# Reshaping a minibinder against the toxin YoeB

The starting design is a 70-residue minibinder that lays two helices against its target, the toxin YoeB from the Parcubacteria group.

Target: MPRINKSSTTPRFEKSFRNLSGEIRKSAEKKIVLFESEFLHPSLKTHKLKGPLSNFWAFSITKSYRVLFRFLKSNEVIYYDIDTHDIYKK

Starting design: MDEELFDALMRILEELFEIIEFLEENAGDSPSGRSLIRYLRRVYRKVYKAAYAAFQKITEEEEEEEEEEQ

On the binder's first helix, Phe6, Met10 and Phe17 cover the target's Leu40, His41 and Pro42, while Glu3 and Glu14 pair with target Lys48 and Lys45. On the second, Tyr44, Tyr48 and Tyr52 lie along target Pro2, Leu40 and Pro42, and Phe55 nestles among target Phe39, Trp57, Phe71 and Ser74. Farther along, the binder's Ile58 and Glu62 meet target Lys48, and Glu66 pairs with target Arg70.

All structures and outcomes here are computed, not measured. Each mutant is built on and compared with the working design, the best one so far.

## 1. What do E4S and F55Y do to predicted affinity?

They lower it. Binder Glu4 has no steady partner, whereas Phe55 sits in the target's aromatic cluster, where tyrosine's extra hydroxyl may be hard to accommodate. The mutant cannot be placed reliably on the target, however, and neither change can be blamed alone.

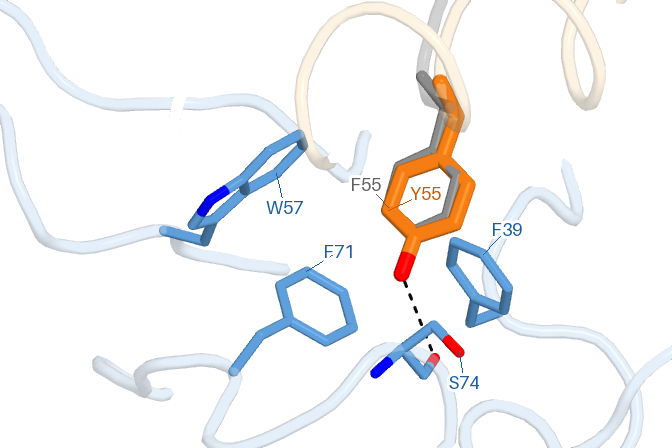
F55Y beside target Phe39, Trp57, Phe71 and Ser74, with the old side chain gray, the new one orange and target residues blue. In every panel, a dashed line is a polar contact in that particular model; only those that persist from model to model count as bonds in the text.

## 2. Which way does modelled affinity move with E3K?

Downward. Binder Glu3 forms a salt bridge with target Lys48, and a lysine would put like charges side by side. Repulsion is a plausible cause, though the mutant's position is too uncertain to confirm it.

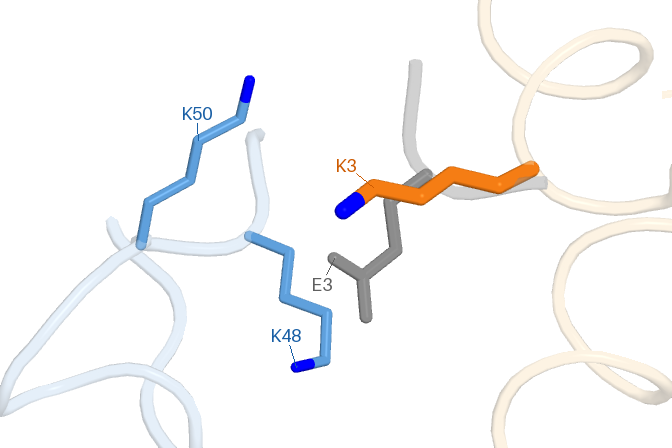
E3K near target Lys48 and Lys50.

## 3. What verdict would you give M10Q with F55Q?

Neutral: predicted binding is about flat. Binder position 10 trades its contact with target Leu40 for a hydrogen bond to the backbone of target Thr46. Gln55 still lies against the target's aromatic rings but loses Ser74, and binder Tyr44 and Tyr48 gain hydrogen bonds. New polar contacts may offset the lost hydrophobic surface. The starting design stays.

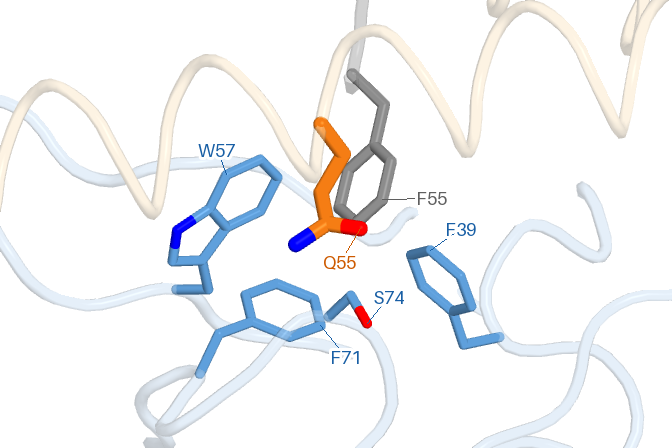
F55Q among target Phe39, Trp57, Phe71 and Ser74.

## 4. Is predicted binding preserved, improved or reduced by M10K?

Improved, and M10K enters the working design. Like methionine, Lys10 rests against target Leu40, but it also hydrogen-bonds to the backbone of target Thr46. Lysine seems to suit this spot by offering a long hydrocarbon stem with a hydrogen-bond donor at its tip.

Elsewhere, binder Tyr44 bonds to target Glu38 and joins binder Arg45 against target Met1. Binder Tyr52 leaves target Leu40, and Glu3 loses its salt bridge, which suggests that pairing is dispensable.

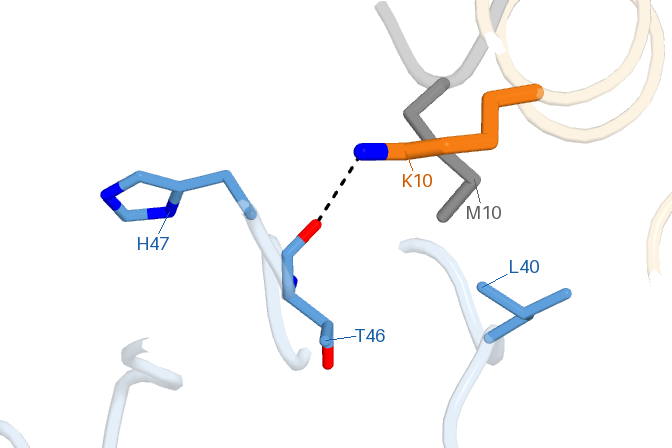
M10K beside target Leu40, Thr46 and His47.

## 5. What does F17Y do to computed affinity?

It leaves it about unchanged. Either ring at this first-helix position lies against target His41 and Pro42, and the added hydroxyl finds no new partner. Phe17 stays.

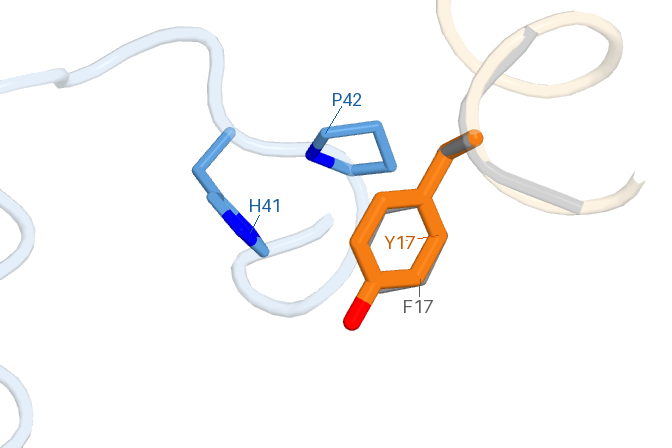
F17Y with target His41 and Pro42.

## 6. In which direction does T59L take predicted affinity?

Upward, so T59L is carried forward with M10K. On the second helix, Thr59 only grazes target Ser74, whereas Leu59 settles against both Ser74 and Phe71. The longer, nonpolar side chain probably extends the hydrophobic patch around binder Phe55, one turn away. Binder Ile58 also gains contact with target Lys48, while Lys10 slips off target Leu40.

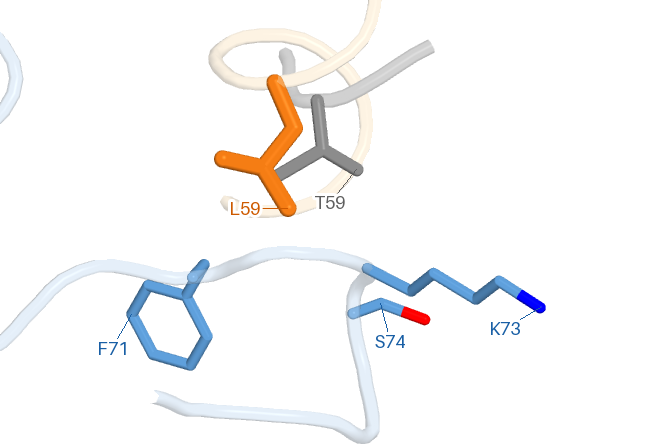
T59L beside target Phe71, Lys73 and Ser74.

## 7. How would you judge E25K with E62Q?

Neutral, with modelled binding roughly level. Binder position 25 makes no lasting target contact with either charge. Gln62 gives up glutamate's salt bridge to target Lys48 and merely brushes that residue and Asn55, so the bridge appears to be worth little.

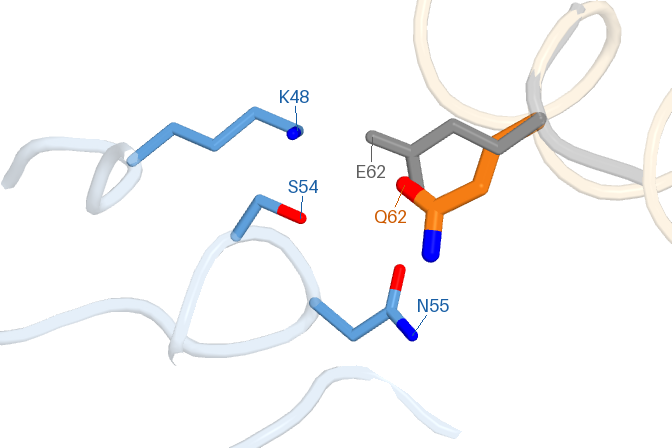
E62Q near target Lys48, Ser54 and Asn55.

## 8. Does predicted binding hold, rise or fall with A27F and E62Q?

It holds. Binder position 27 does not engage the target, even with a large ring. Gln62 rests against target Asn55 instead of pairing with Lys48, perhaps an even trade. Neither change is kept.

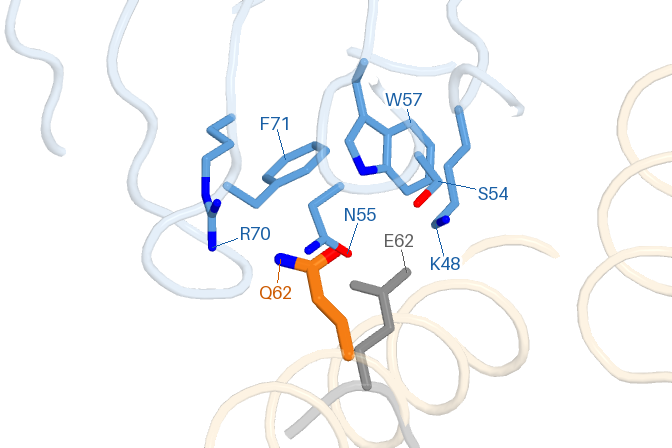
E62Q with target Lys48, Ser54, Asn55, Trp57, Arg70 and Phe71.

## 9. What happens to expected affinity with F55W and I58V?

It drops sharply. Trp55 keeps phenylalanine's target neighbours, but the shorter Val58 no longer reaches target Lys48. Around them, binder Phe6 loses target Trp57, Leu59 loses target Phe71, and Glu62 loses its salt bridge. New contacts from binder Leu13, Tyr44 and Tyr52 do not compensate. The bulky indole may push its neighbours off the surface, though its effect cannot be separated from valine's.

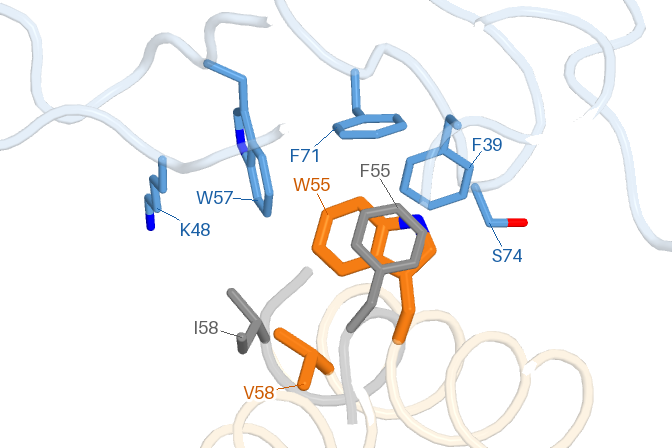
F55W and I58V with target Phe39, Lys48, Trp57, Phe71 and Ser74.

## 10. Where does F17Y move predicted affinity now that Leu59 is present?

Nowhere to speak of. Tyr17 again reproduces phenylalanine's contacts with target His41 and Pro42, suggesting that the ring they share does the work.

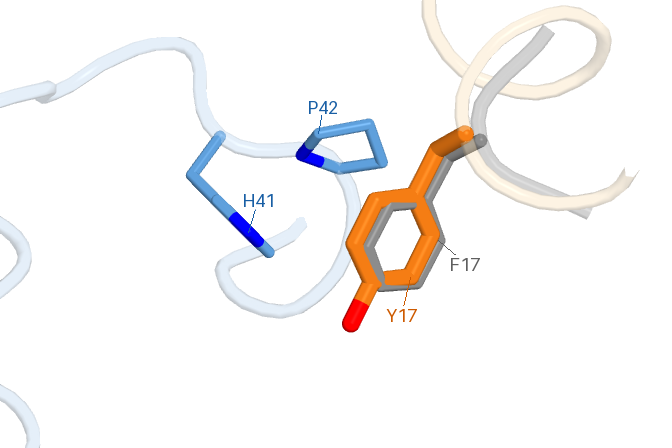
F17Y beside target His41 and Pro42.

## 11. What is the verdict on E62Q alone?

Neutral: computed binding stays flat. Gln62 cannot form the salt bridge, but it still leans on target Lys48, and its amide hydrogen-bonds to target Asn55. One polar interaction seems to stand in for another. The working design keeps Glu62.

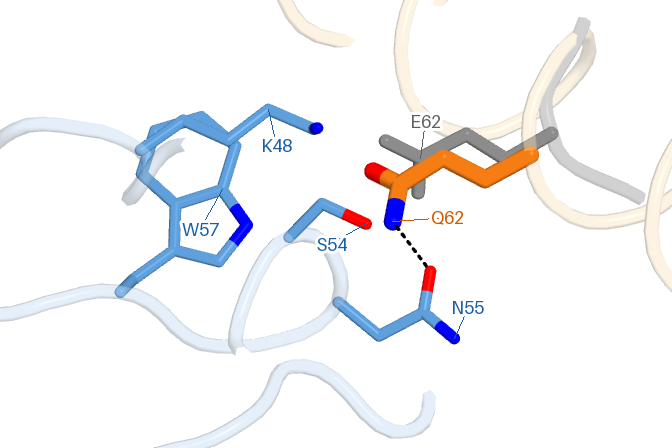
E62Q among target Lys48, Ser54, Asn55 and Trp57.

## 12. Do D29G and E62Q preserve, improve or reduce modelled binding?

They preserve it. Position 29 lies in the binder's connecting loop, where neither aspartate nor glycine holds on to the target. Gln62 replaces the salt bridge with only glancing contacts at target Lys48, Ser54, Asn55 and Trp57. Its shifting contacts from mutant to mutant suggest a loosely held side chain.

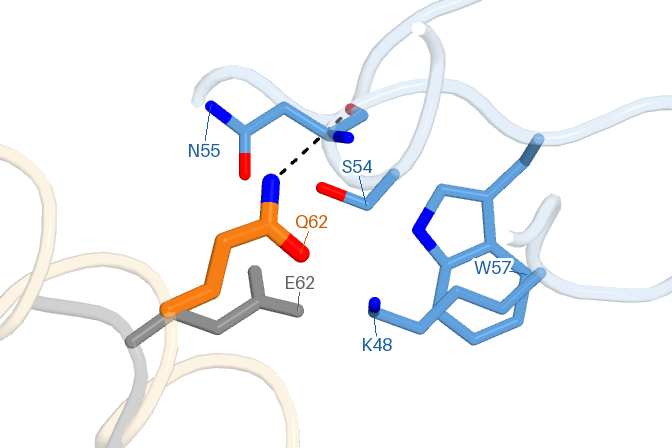
E62Q near target Lys48, Ser54, Asn55 and Trp57.

## 13. What do Y48W and I58Y do to predicted affinity?

They lower it greatly. Binder Tyr48 hydrogen-bonds to the backbone of target Phe39 and Leu40. Trp48 covers much the same surface but swaps those bonds for one to target Glu38. Tyr58 keeps isoleucine's contact with target Lys48 and adds a hydrogen bond to it. Losing the backbone anchor could explain the drop, but so could extra bulk at 58.

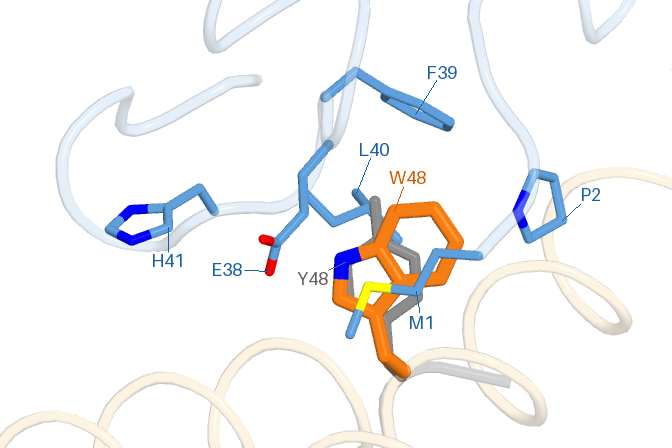
Y48W with target Met1, Pro2, Glu38, Phe39, Leu40 and His41.

## 14. Which way does A51H shift computed affinity?

Downward. Binder Ala51 only skims target Leu40, and histidine makes fuller contact. Binder Tyr48 and Tyr52 gain contacts too, but Lys10 loses its bond to target Thr46, and Tyr44 loses target Met1 and Glu38. A larger residue here may nudge the helices away from more useful interactions.

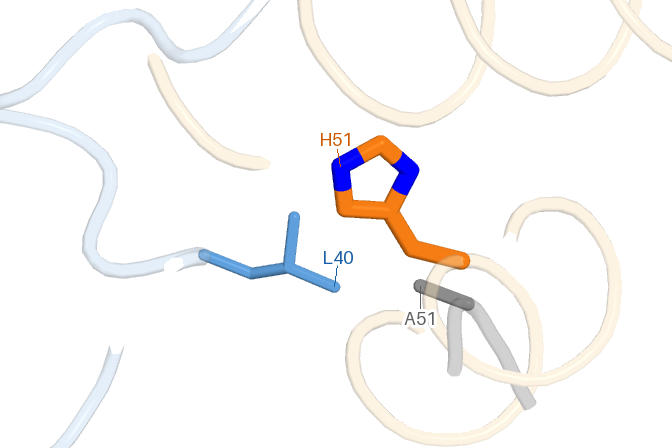
A51H beside target Leu40.

## 15. How would you rate F55N?

Neutral, as predicted binding hardly moves. Of phenylalanine's target partners, Asn55 keeps only Trp57. Binder Leu13 and Tyr44 pick up target Leu40 and Glu38, Tyr52 moves its hydrogen bond from target Ser74 to the Arg3 backbone, and Ile58 leaves target Lys48. These adjustments may compensate for the missing ring. Taken with the earlier paired changes, this suggests that position 55 tolerates shrinking better than growing. Phe55 stays.

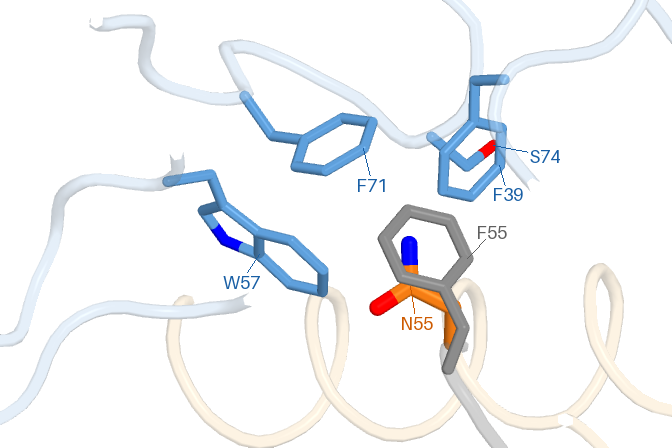
F55N among target Phe39, Trp57, Phe71 and Ser74.

## 16. Is expected binding maintained, strengthened or weakened by F6L?

Maintained. Leu6 touches target Leu40 and Trp57 just as Phe6 does, so hydrophobic bulk seems sufficient here without an aromatic ring. The change is not adopted.

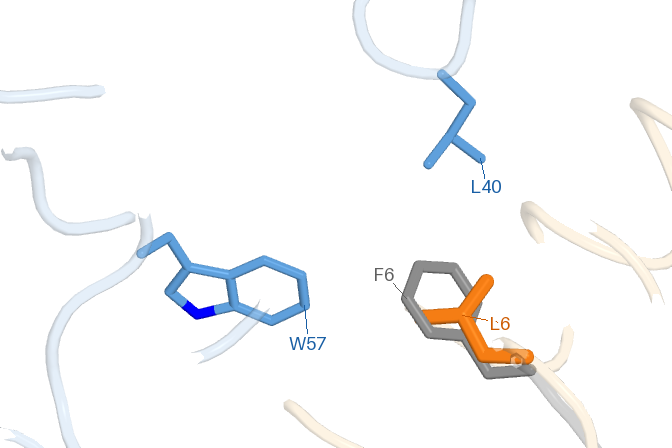
F6L with target Leu40 and Trp57.

## 17. What does E25K alone do to modelled affinity?

It leaves it essentially unchanged. Neither side chain at this first-helix position has a steady target partner, which probably explains why reversing the charge matters so little.

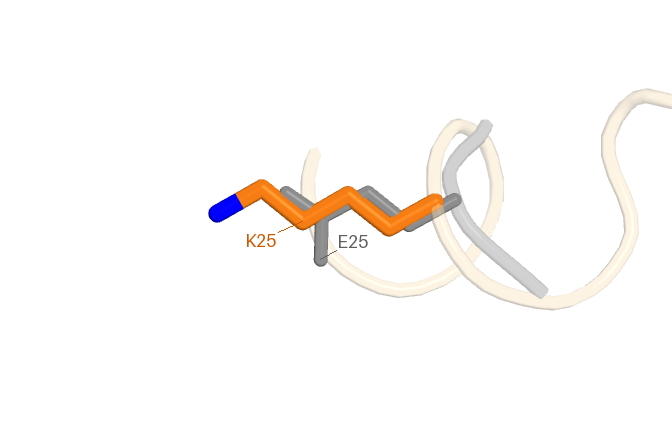
E25K, with no target residue close enough to be drawn.

## 18. In which direction does predicted affinity move with L59Y?

Steeply downward. Tyr59 keeps leucine's contacts with target Phe71 and Ser74, adds Lys73, and hydrogen-bonds to the target backbone at Leu72 and Lys73. Yet binder Tyr52 loses its bond to target Ser74, and Ile58 loses target Lys48. Fitting the larger ring may strain the helix's placement, although the contacts alone do not explain so large a fall.

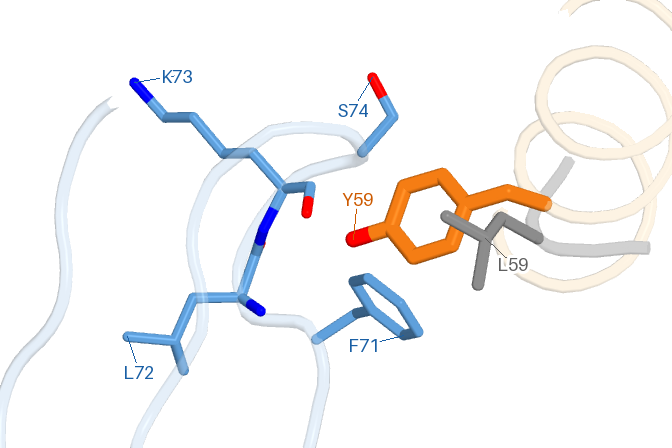
L59Y beside target Phe71, Leu72, Lys73 and Ser74.

## 19. What verdict would you give E62Q with E63L?

Favourable: predicted binding goes up, and both changes are kept. In place of the salt bridge, Gln62 lies against target Lys48 and Asn55 and hydrogen-bonds to Trp57 and the Asn55 backbone. Binder Glu63 has no steady contact, while Leu63 lightly touches target Phe71 and Leu72. Binder Ile58, Leu59 and Glu66 gain contacts with target Trp57, Lys73 and Asn55, respectively.

Since E62Q alone is neutral, Leu63 makes the difference, at least alongside Gln62. Its own contact is slight, so it may act by helping this end of the helix settle.

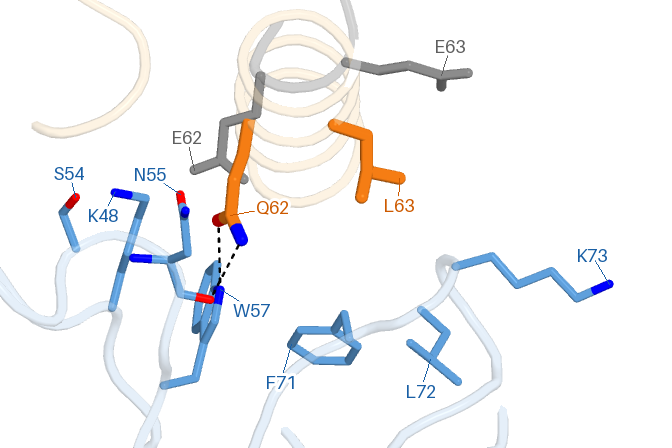
E62Q and E63L with target Lys48, Ser54, Asn55, Trp57, Phe71, Leu72 and Lys73.

## What this target wants

The best design carries M10K, T59L, E62Q and E63L. It is predicted to bind far better than the start, with a confidently modelled interface.

Final design: MDEELFDALKRILEELFEIIEFLEENAGDSPSGRSLIRYLRRVYRKVYKAAYAAFQKILEEQLEEEEEEQ

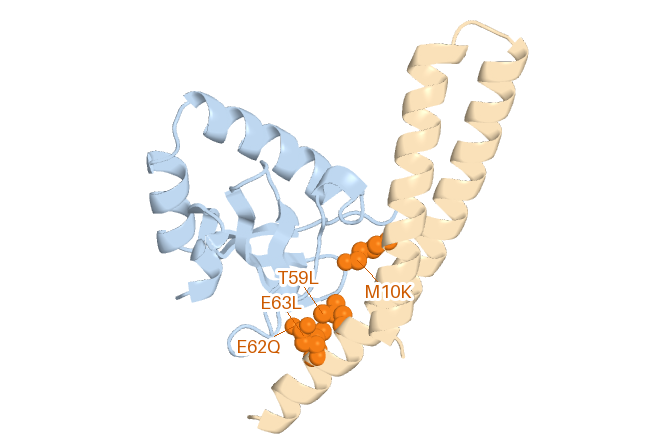
The final complex, with the target pale blue, the binder pale orange and side chains that differ from the start as orange spheres.

On the binder's first helix, the predictions favour a hydrophobic residue at 6, a lysine at 10 that reaches the backbone of target Thr46, and an aromatic ring at 17 over target His41 and Pro42. On the second, they favour Tyr48 bonded to the target backbone, a small residue at 51, and medium-sized hydrophobic side chains at 58 and 59, followed by Gln62 together with Leu63. Phe55 fits the target's aromatic cluster, though a smaller amide is tolerated. Binder Glu14, Tyr44, Tyr52 and Glu66 also line the interface, but no mutant tests them.

The predictions argue against a positive charge at binder position 3, histidine at 51 and tyrosine at 59. Less certainly, because the changes come in pairs, they discourage larger rings at 48 and 55 and resizing Ile58. Extra contacts seem to help only when they leave the surrounding interface well seated.